# Nanobody substitutions against a formylmethanofuran dehydrogenase subunit E domain

The target was a formylmethanofuran dehydrogenase subunit E domain-containing protein from Campylobacterales.

Target sequence: MIYPEFFNNIETIKLQDKLANFLGTFQNGEVEFSYLDIVKSAGHSCPTVTGAYLMTLEGLKALYPNEIPQRGDIFVEFKEDSNEGVAGVIANVITQITGATETFGFKGIGSNFSRNGLMEFNANISSSVKFTRQDNGNSIEVNYNPNCIPGNPLQQELMQKIMQGIATAEEKISFGKLWQQRVENIFANIDKVITIK

Starting nanobody, numbered sequentially: QVQLQESGGGLVQAGGSLRLSCAASGTDFNIILWGWYRQAPGKERELVAGIFRSGRTFYADSVKGRFTISRDNAKNTVYLQMNSLKPEDTAVYYCAVIARNRGGGGRTYTYWGQGTQVTVSS

Predicted starting complex, target first:
């Protein structure tokens, strides 16, 4: 599998998963997600998947400033409904990293380790996403706005040629490179695209 | 809509106990998170305890080991058992919920009770 080299330079997200520890999956429940892991699950790398990864990375740092984030202990709220905009794409990424689901996740063992009931859409919050720790009730809200990081102007023209079936092999490669250049530029400008409150 | 009715406040001597109750009523709502908050005169309202829909609970450090939150889902009621009360626990105690109101477009809202006075004498 060959992918853009910059994927290897992206800060990973480390969590402790007490269910994984209980079931003998990972020693001490320690788990690490790379951007590449998320891209494999999402099926592509784009500004939306990038944003979901960054909101989780930066959000969990703010929520757990001196601690390892606890996978399965994070309640997630979305301002949009699941079928609005890109909220569903973002939610799928957040589920992969945090284990939180609305309804379809693991129901737990007794009163422990549930993954359902940890995600709510159409919430009355001011930001795009709100993360809340279940162990102390602390929360933070996160917004993502990539508009200050524009794509290359040629992307739209190349996309049209590809969709019309008239793009050369070189033009197809060029489109993919330009697409990933914007993603790389977003990762280089986290403080411009992520707002935490 | 959701209405919250608090009860159980009053005057108690230091070292004593009180049990607060908060009943939620209304139509077509689902509670996601119960919370107890308190506000002393001249201070900001602070979180005391909460219980998530999952049943997981949390407490402020100042009350851990002394206060216990619990609920009765059949009655839509949350309780706060307050033991070993101290004068610094004196405050108006508020019940709050985050709930989804299906008749209100399916959005979640935060609902607040009116508050109940707890006074702990030394």
């Amino acid at each position: 599998m060959i992918y853009p080299e910059f994927f290897n330079n992206i800060e990973t997200i480390k969590l402790q998963d007490k269910l994984a520890n209980f079931l003998g999956t990972f020693q001490n429940g320690e788990v690490e997600f790379s951007y590449l892991d998320i891209v494999k699950s999402a099926g592509h790398s784009c500004p939306t998947v990038t944003g979901a990864y960054l909101m989780t990375l930066e959000g969990l740092k703010a929520l757990y400033p001196n601690e390892i984030p606890q996978r399965g202990d994070i309640f997630v709220e979305f301002k949009e409904d699941s079928n609005e905009g890109v909220a569903g794409v973002i939610a799928n990424v957040i589920t992969q990293i945090t284990g939180a689901t609305e309804t379809f996740g693991f129901k737990g063992i007794g009163s422990n380790f549930s993954r359902n009931g940890l995600m709510e859409f159409n919430a009355n919050i001011s930001s795009s996403v709100k993360f809340t720790r279940q162990d102390n009730g602390n929360s933070i809200e996160v917004n993502y706005n990539p508009n200050c990081i524009p794509g290359n102007p040629l992307q739209q023209e190349l996309m049209q040629k590809i969709m019309q079936g008239i793009a050369t092999a070189e033009e197809k490669i060029s489109f993919g490179k330009l697409w990933q250049q914007r993603v790389e530029n977003i990762f280089a400008n986290i403080d411009k695209v992520i707002t935490i409150k | 809509q959701v209405q919250l009715q608090e009860s159980g406040g009053g005057l108690v001597q230091a070292g004593g106990s009180l049990r607060l109750s908060c009943a939620a009523s209304g139509t077509d709502f689902n509670i996601i998170l119960w919370g107890w908050y308190r506000q002393a005169p001249g201070k900001e309202r602070e979180l005391v305890a909460g219980i998530f829909r999952s049943g997981r609970t949390f407490y402020a450090d100042s009350v851990k080991g002394r206060f216990t939150i619990s609920r009765d889902n059949a009655k839509n009621t949350v309780y706060l058992q307050m033991n070993s009360l101290k004068p610094e626990d004196t405050a108006v105690y508020y019940c709050a919920v985050i709930a989804r109101n299906r008749g209100g477009g399916g959005r979640t809202y935060t609902y607040w009770g009116q508050g109940t006075q707890v006074t702990v004498s030394s």

All structures were computer models, and all effects on binding were predicted from them, not measured.

## CDR1, CDR2 and CDR3 contacts

The first variant, I32->V/R100->S, was predicted to diminish binding sharply relative to the starting design. In CDR1, I32 had packed against target F75 and E120. In CDR3, R100 had formed a salt bridge with target E120 and a hydrogen bond to the F121 backbone. The variant could not be docked reliably, plausibly because valine offers less surface and serine lacks arginine's reach and charge.

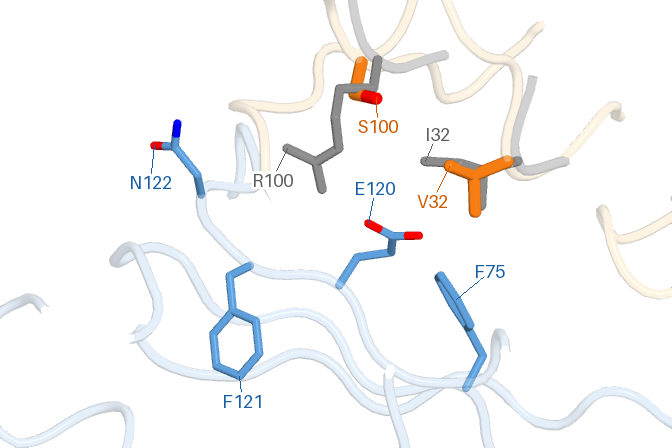
I32->V/R100->S near target F75, E120 and F121, with old side chains in gray, new ones in orange and target residues in blue. Only one of the repeated predictions is pictured each time, with dashes for its possible hydrogen bonds; the description keeps to bonds found in a majority of the models.

F52->Y/G106->L also made the nanobody far less likely to bind, by the model. F52 in CDR2 had rested against target F75 and Q134, while the backbone of G106 in CDR3 had hydrogen-bonded to target N122. No dependable complex emerged. The added hydroxyl may have fitted poorly, or leucine may have restricted a loop shape that glycine allowed.

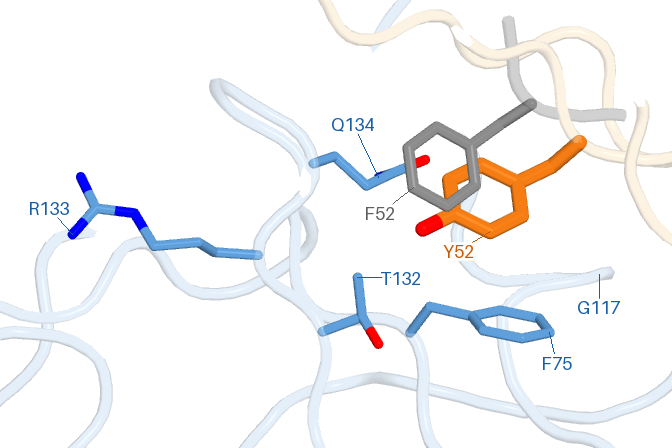
F52->Y beside target F75, T132 and Q134.

S54->N/R107->K was predicted to boost binding and became the baseline. In CDR2, N54 kept serine's hydrogen bond to target Q134. In CDR3, K107 still lay against target N122, A123 and N124, but lost arginine's hydrogen bonds to N122 and the A123 backbone. These contacts did not explain the gain, though they suggested that the lost bonds were dispensable.

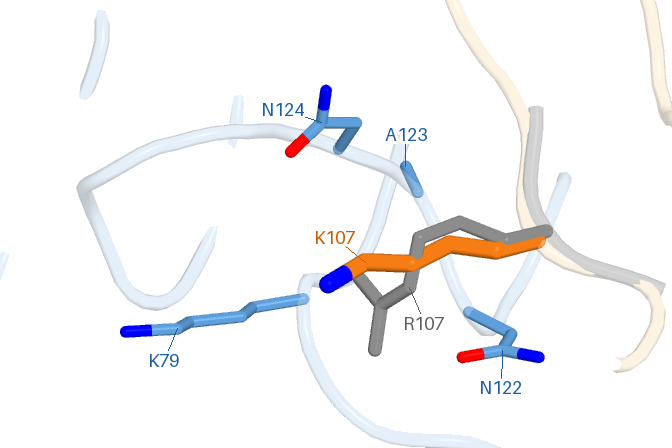
R107->K alongside target N122, A123 and N124.

With F52->Y/R53->E, predicted binding fell steeply, and the model found no convincing arrangement. In the baseline, F52 packed against target F75, T132 and Q134, and neighboring R53 formed a salt bridge with target E120. Glutamate would turn that attraction into repulsion, although the tyrosine had already appeared in an unfavorable variant and could have contributed.

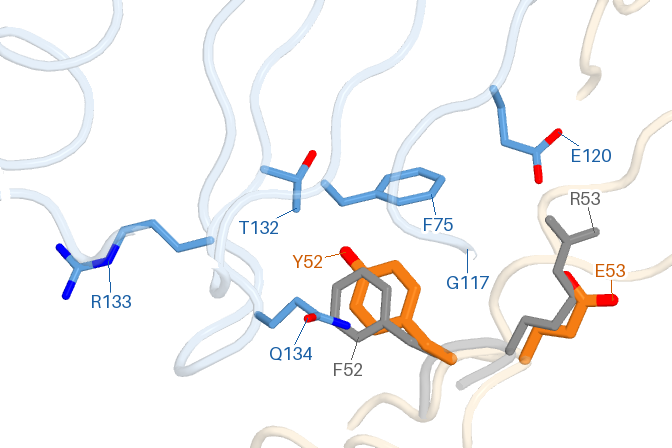
F52->Y/R53->E laid onto the earlier design's pose, near target F75, E120 and Q134.

## CDR3 along target residues 120–124

R100->L/Y109->F left the nanobody much less likely to bind, by the model, with no reliable placement on the target. Leucine could reproduce neither R100's salt bridge with target E120 nor its hydrogen bond to the F121 backbone. Because Y109 had only grazed target N124, losing the arginine seemed the likelier cause.

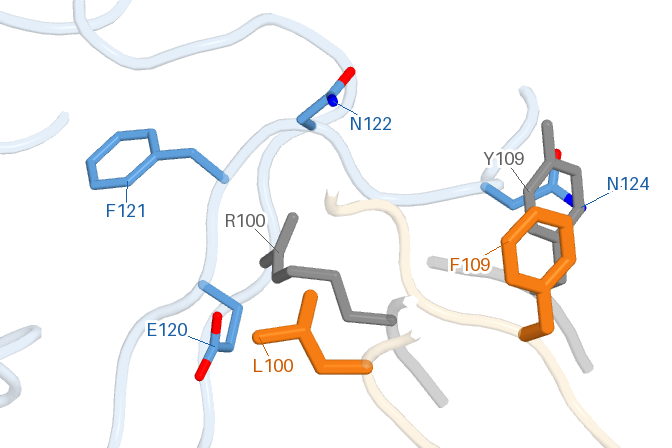
R100->L/Y109->F near target E120, F121 and N124.

K107->Y/Y109->W was predicted to diminish binding. The larger W109 packed against target N124, and binder R53 gained a hydrogen bond to the target G117 backbone. However, Y107 touched only N122, where lysine had extended along N122, A123 and N124. A flexible chain may follow this stretch better than a rigid ring.

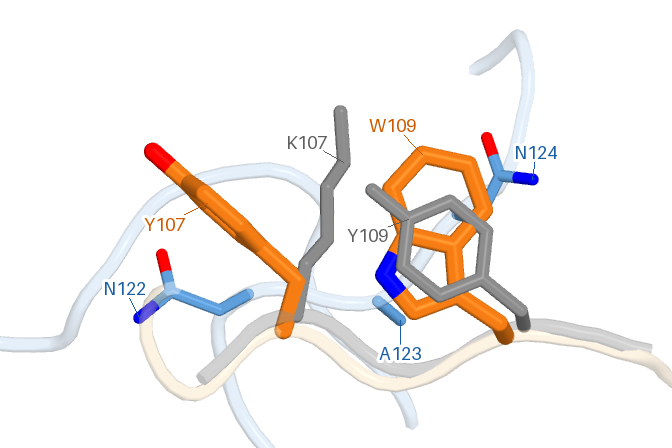
K107->Y/Y109->W beside target N122, A123 and N124.

For T57->I/T108->D, the model predicted a large loss of binding and settled on no clear complex. T57 in CDR2 had merely brushed target Q134, whereas T108 had paired backbone to backbone with target N122 and N124. Aspartate might disturb that strand-like pairing, and would bring negative charge close to target E77.

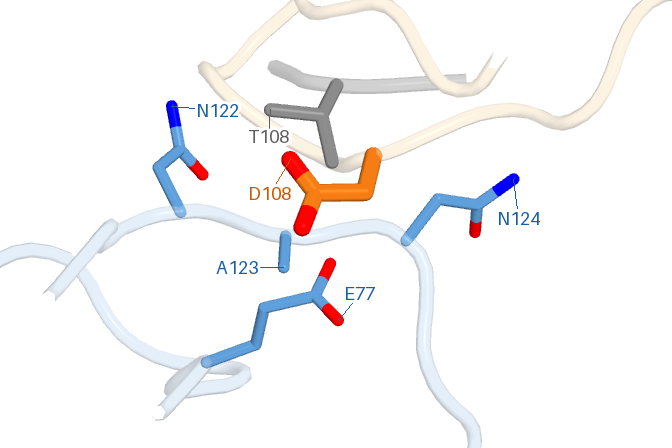
T108->D laid onto the earlier design's pose, near target E77, N122, A123 and N124.

## Around target D73 and E77

R56->K/I98->Y/Y109->E made binding more likely, by the model, and all three substitutions entered the baseline. In CDR2, K56 preserved the salt bridge with target D73 and the packing against Q134, but no longer touched D135. In CDR3, I98 had scarcely reached target E77, whereas Y98 packed against it and formed a hydrogen bond. E109 made no stable contact, and binder R53 engaged target G117. The new bond to E77 was a plausible source of the gain, but was not tested alone.

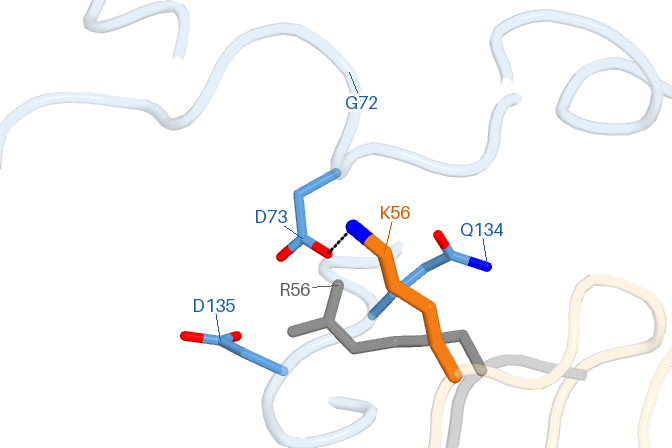
R56->K near target D73, Q134 and D135.

L33->R/T57->A/Y98->R was predicted to diminish binding greatly. R98 exchanged tyrosine's hydrogen bond for a salt bridge with target E77 and also bonded to the N124 backbone. In CDR1, L33 had made no steady contact, but R33 paired with the same E77 while approaching the positively charged target K130. A57, like threonine, hardly touched the target. Binder E109 gained contact with N124, while R53 lost G117. Crowded positive charge may have outweighed the new salt bridges.

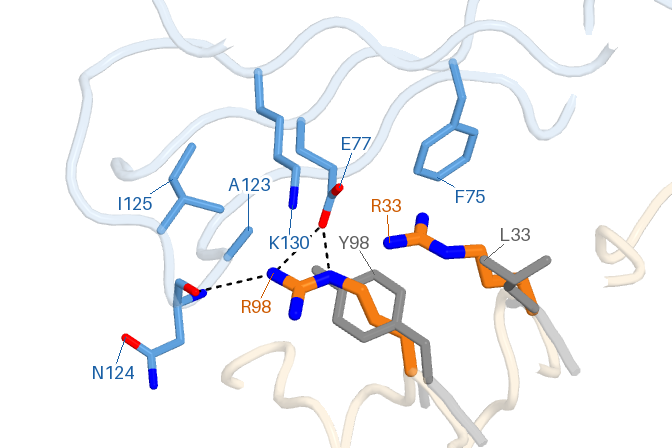
L33->R and Y98->R around target E77, N124 and K130.

L33->R/T108->L was less likely to bind than the baseline, by the model. L108 paired with the backbone of target N122 and N124, and added packing against E120 to threonine's contact with A123. R33 only skimmed target F75 and T132, and binder R53 again lost G117. The arginine at 33 thus appeared to add bulk and charge without a useful partner.

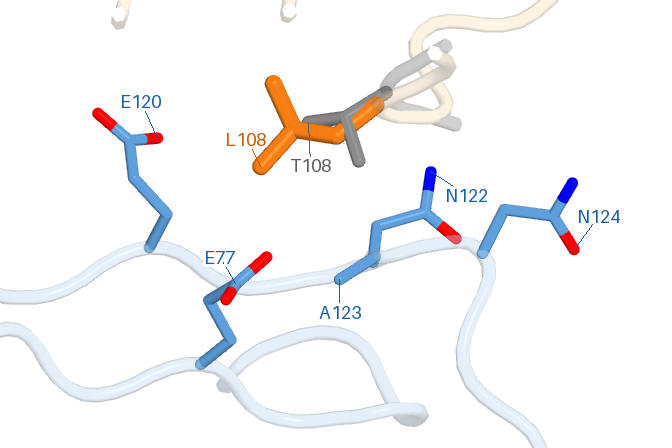
T108->L near target E120, N122, A123 and N124.

Y98->R/T108->L was predicted to boost binding, and this variant became the baseline. Replacing tyrosine's hydrogen bond, R98 formed a salt bridge with target E77 and bonded to the N124 backbone, despite lying near K130. L108 maintained the backbone pairing and extended threonine's packing from target A123 to E77 and E120, probably against their carbon stems. Binder E109 also touched target N124, and framework L47 touched G137. Both substitutions had fared poorly alongside L33->R, which implicated that arginine in the earlier losses.

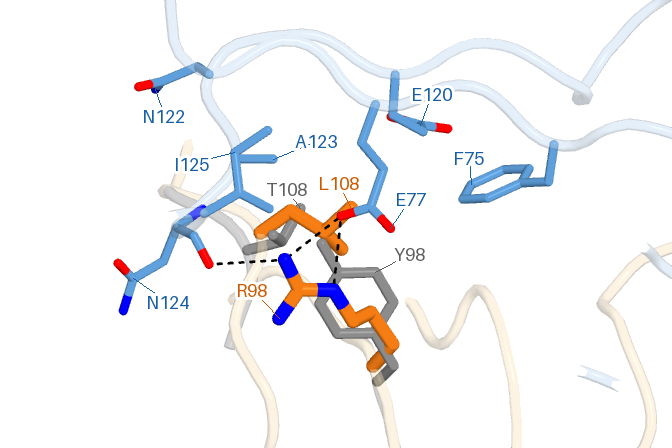
Y98->R/T108->L among target E77, E120, A123 and N124.

## CDR3 and the residues around it

Predicted binding dropped heavily with F52->Y/R98->K/L108->I, and no trustworthy complex was obtained. The variant altered F52's contact with target F75 and Q134, R98's bonds to E77 and N124, and L108's packing. Lysine is shorter than arginine, and isoleucine branches nearer the backbone, so either might have fitted poorly. Tyrosine at 52, however, had now accompanied a severe loss every time it appeared.

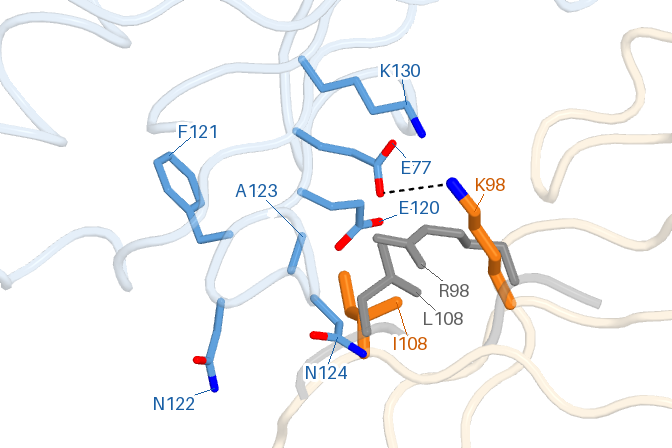
R98->K/L108->I near target E77, E120 and N124.

R100->N/L108->Y was far less likely to bind, by the model. The short, neutral N100 lost arginine's bonds to target E120 and F121. Y108 kept the backbone pairing and hydrogen-bonded to E120, but gave up leucine's packing against E77. Binder R98 and K107 also lost contact with target N124. The new hydrogen bond apparently could not make up for these losses.

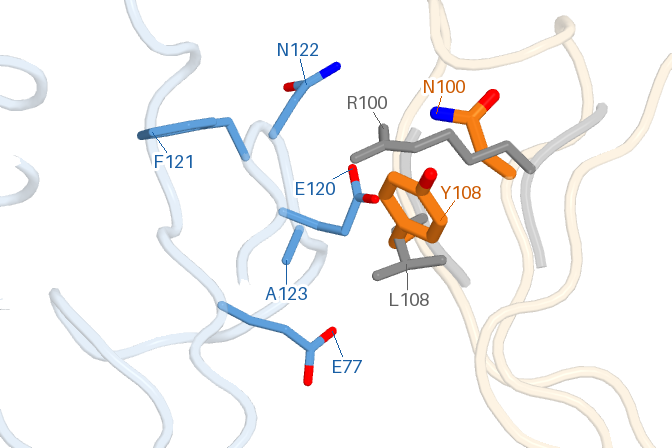
R100->N/L108->Y near target E77, E120 and F121.

N30->R/R102->L left predicted binding essentially unchanged, so the baseline was retained. Neither original residue had a steady target contact, nor did L102 in CDR3. R30 in CDR1 gained a salt bridge with target E120 as binder R53 lost its own, suggesting a simple exchange of partners. A new backbone hydrogen bond from binder G105 to target N122 brought no evident net benefit.

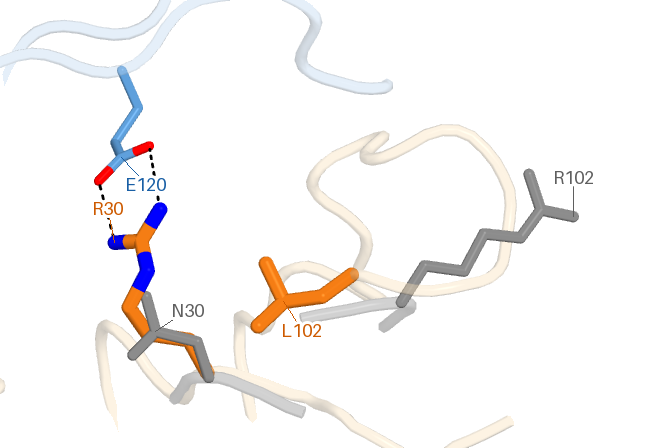
N30->R/R102->L shown with target E120.

R98->Y/E109->V was predicted to diminish binding. Tyrosine hydrogen-bonded to target E77 and packed against it, but lacked arginine's salt bridge and its bond to the N124 backbone. V109 lost glutamate's contact with N124, and packing by binder L47, K107 and L108 also thinned. This was consistent with a preference for arginine at 98, although valine may have shared in the loss.

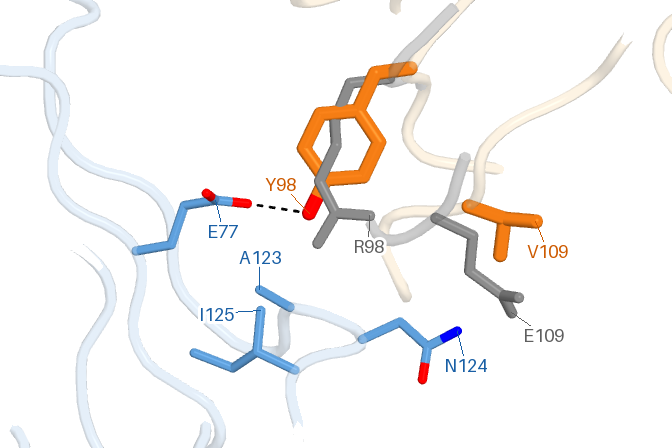
R98->Y/E109->V near target E77, A123 and N124.

K56->R/R98->T/R100->K made binding much less likely, by the model, and was not adopted. R56 kept the salt bridge with target D73 and regained D135, while K100 reproduced arginine's bonds to E120 and F121. The short T98 lost both E77 and N124, making it the likeliest cause. Binder E109 gained a hydrogen bond to N124, but K107 lost A123.

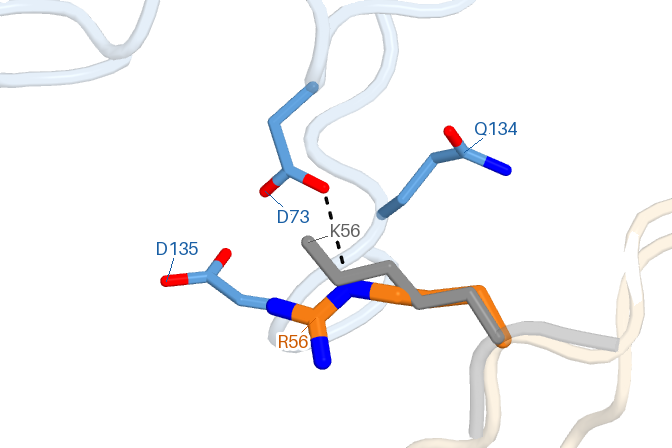
K56->R beside target D73, Q134 and D135.

## The whole interface

The best design carried S54->N/R56->K/I98->R/R107->K/T108->L/Y109->E. It was predicted to bind far better than the starting nanobody, and its interface was modelled with confidence.

Final sequence: QVQLQESGGGLVQAGGSLRLSCAASGTDFNIILWGWYRQAPGKERELVAGIFRNGKTFYADSVKGRFTISRDNAKNTVYLQMNSLKPEDTAVYYCAVRARNRGGGGKLETYWGQGTQVTVSS

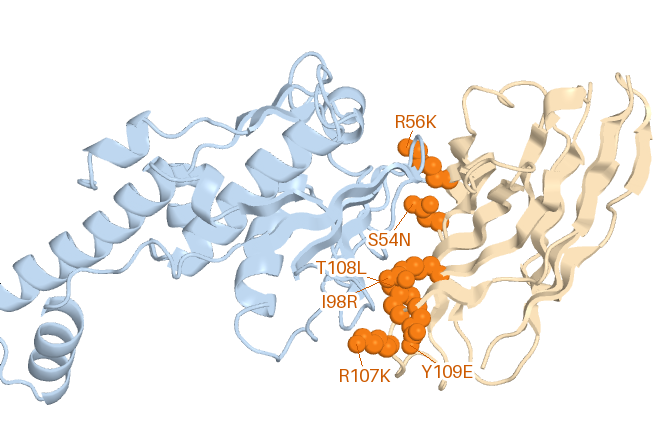
The final complex, with the target in pale blue, the binder in pale orange and side chains differing from the start as orange spheres.

The predictions favored long, positively charged binder side chains facing the target's acidic residues: R98 at E77, R100 and R53 at E120, and K56 at D73. Along target N122–N124, they favored backbone pairing through position 108, with leucine there and flexible K107 and E109 on either side. Binder I32 and F52 supplied hydrophobic packing against target F75, F58 covered D135–G137, and polar N54 hydrogen-bonded to Q134.

The predictions argued against arginine at binder position 33, tyrosine at 52 or 107, acidic residues at 53 or 108, and short or neutral replacements for R98 and R100. Because every variant combined substitutions, these preferences remained inferences rather than isolated effects.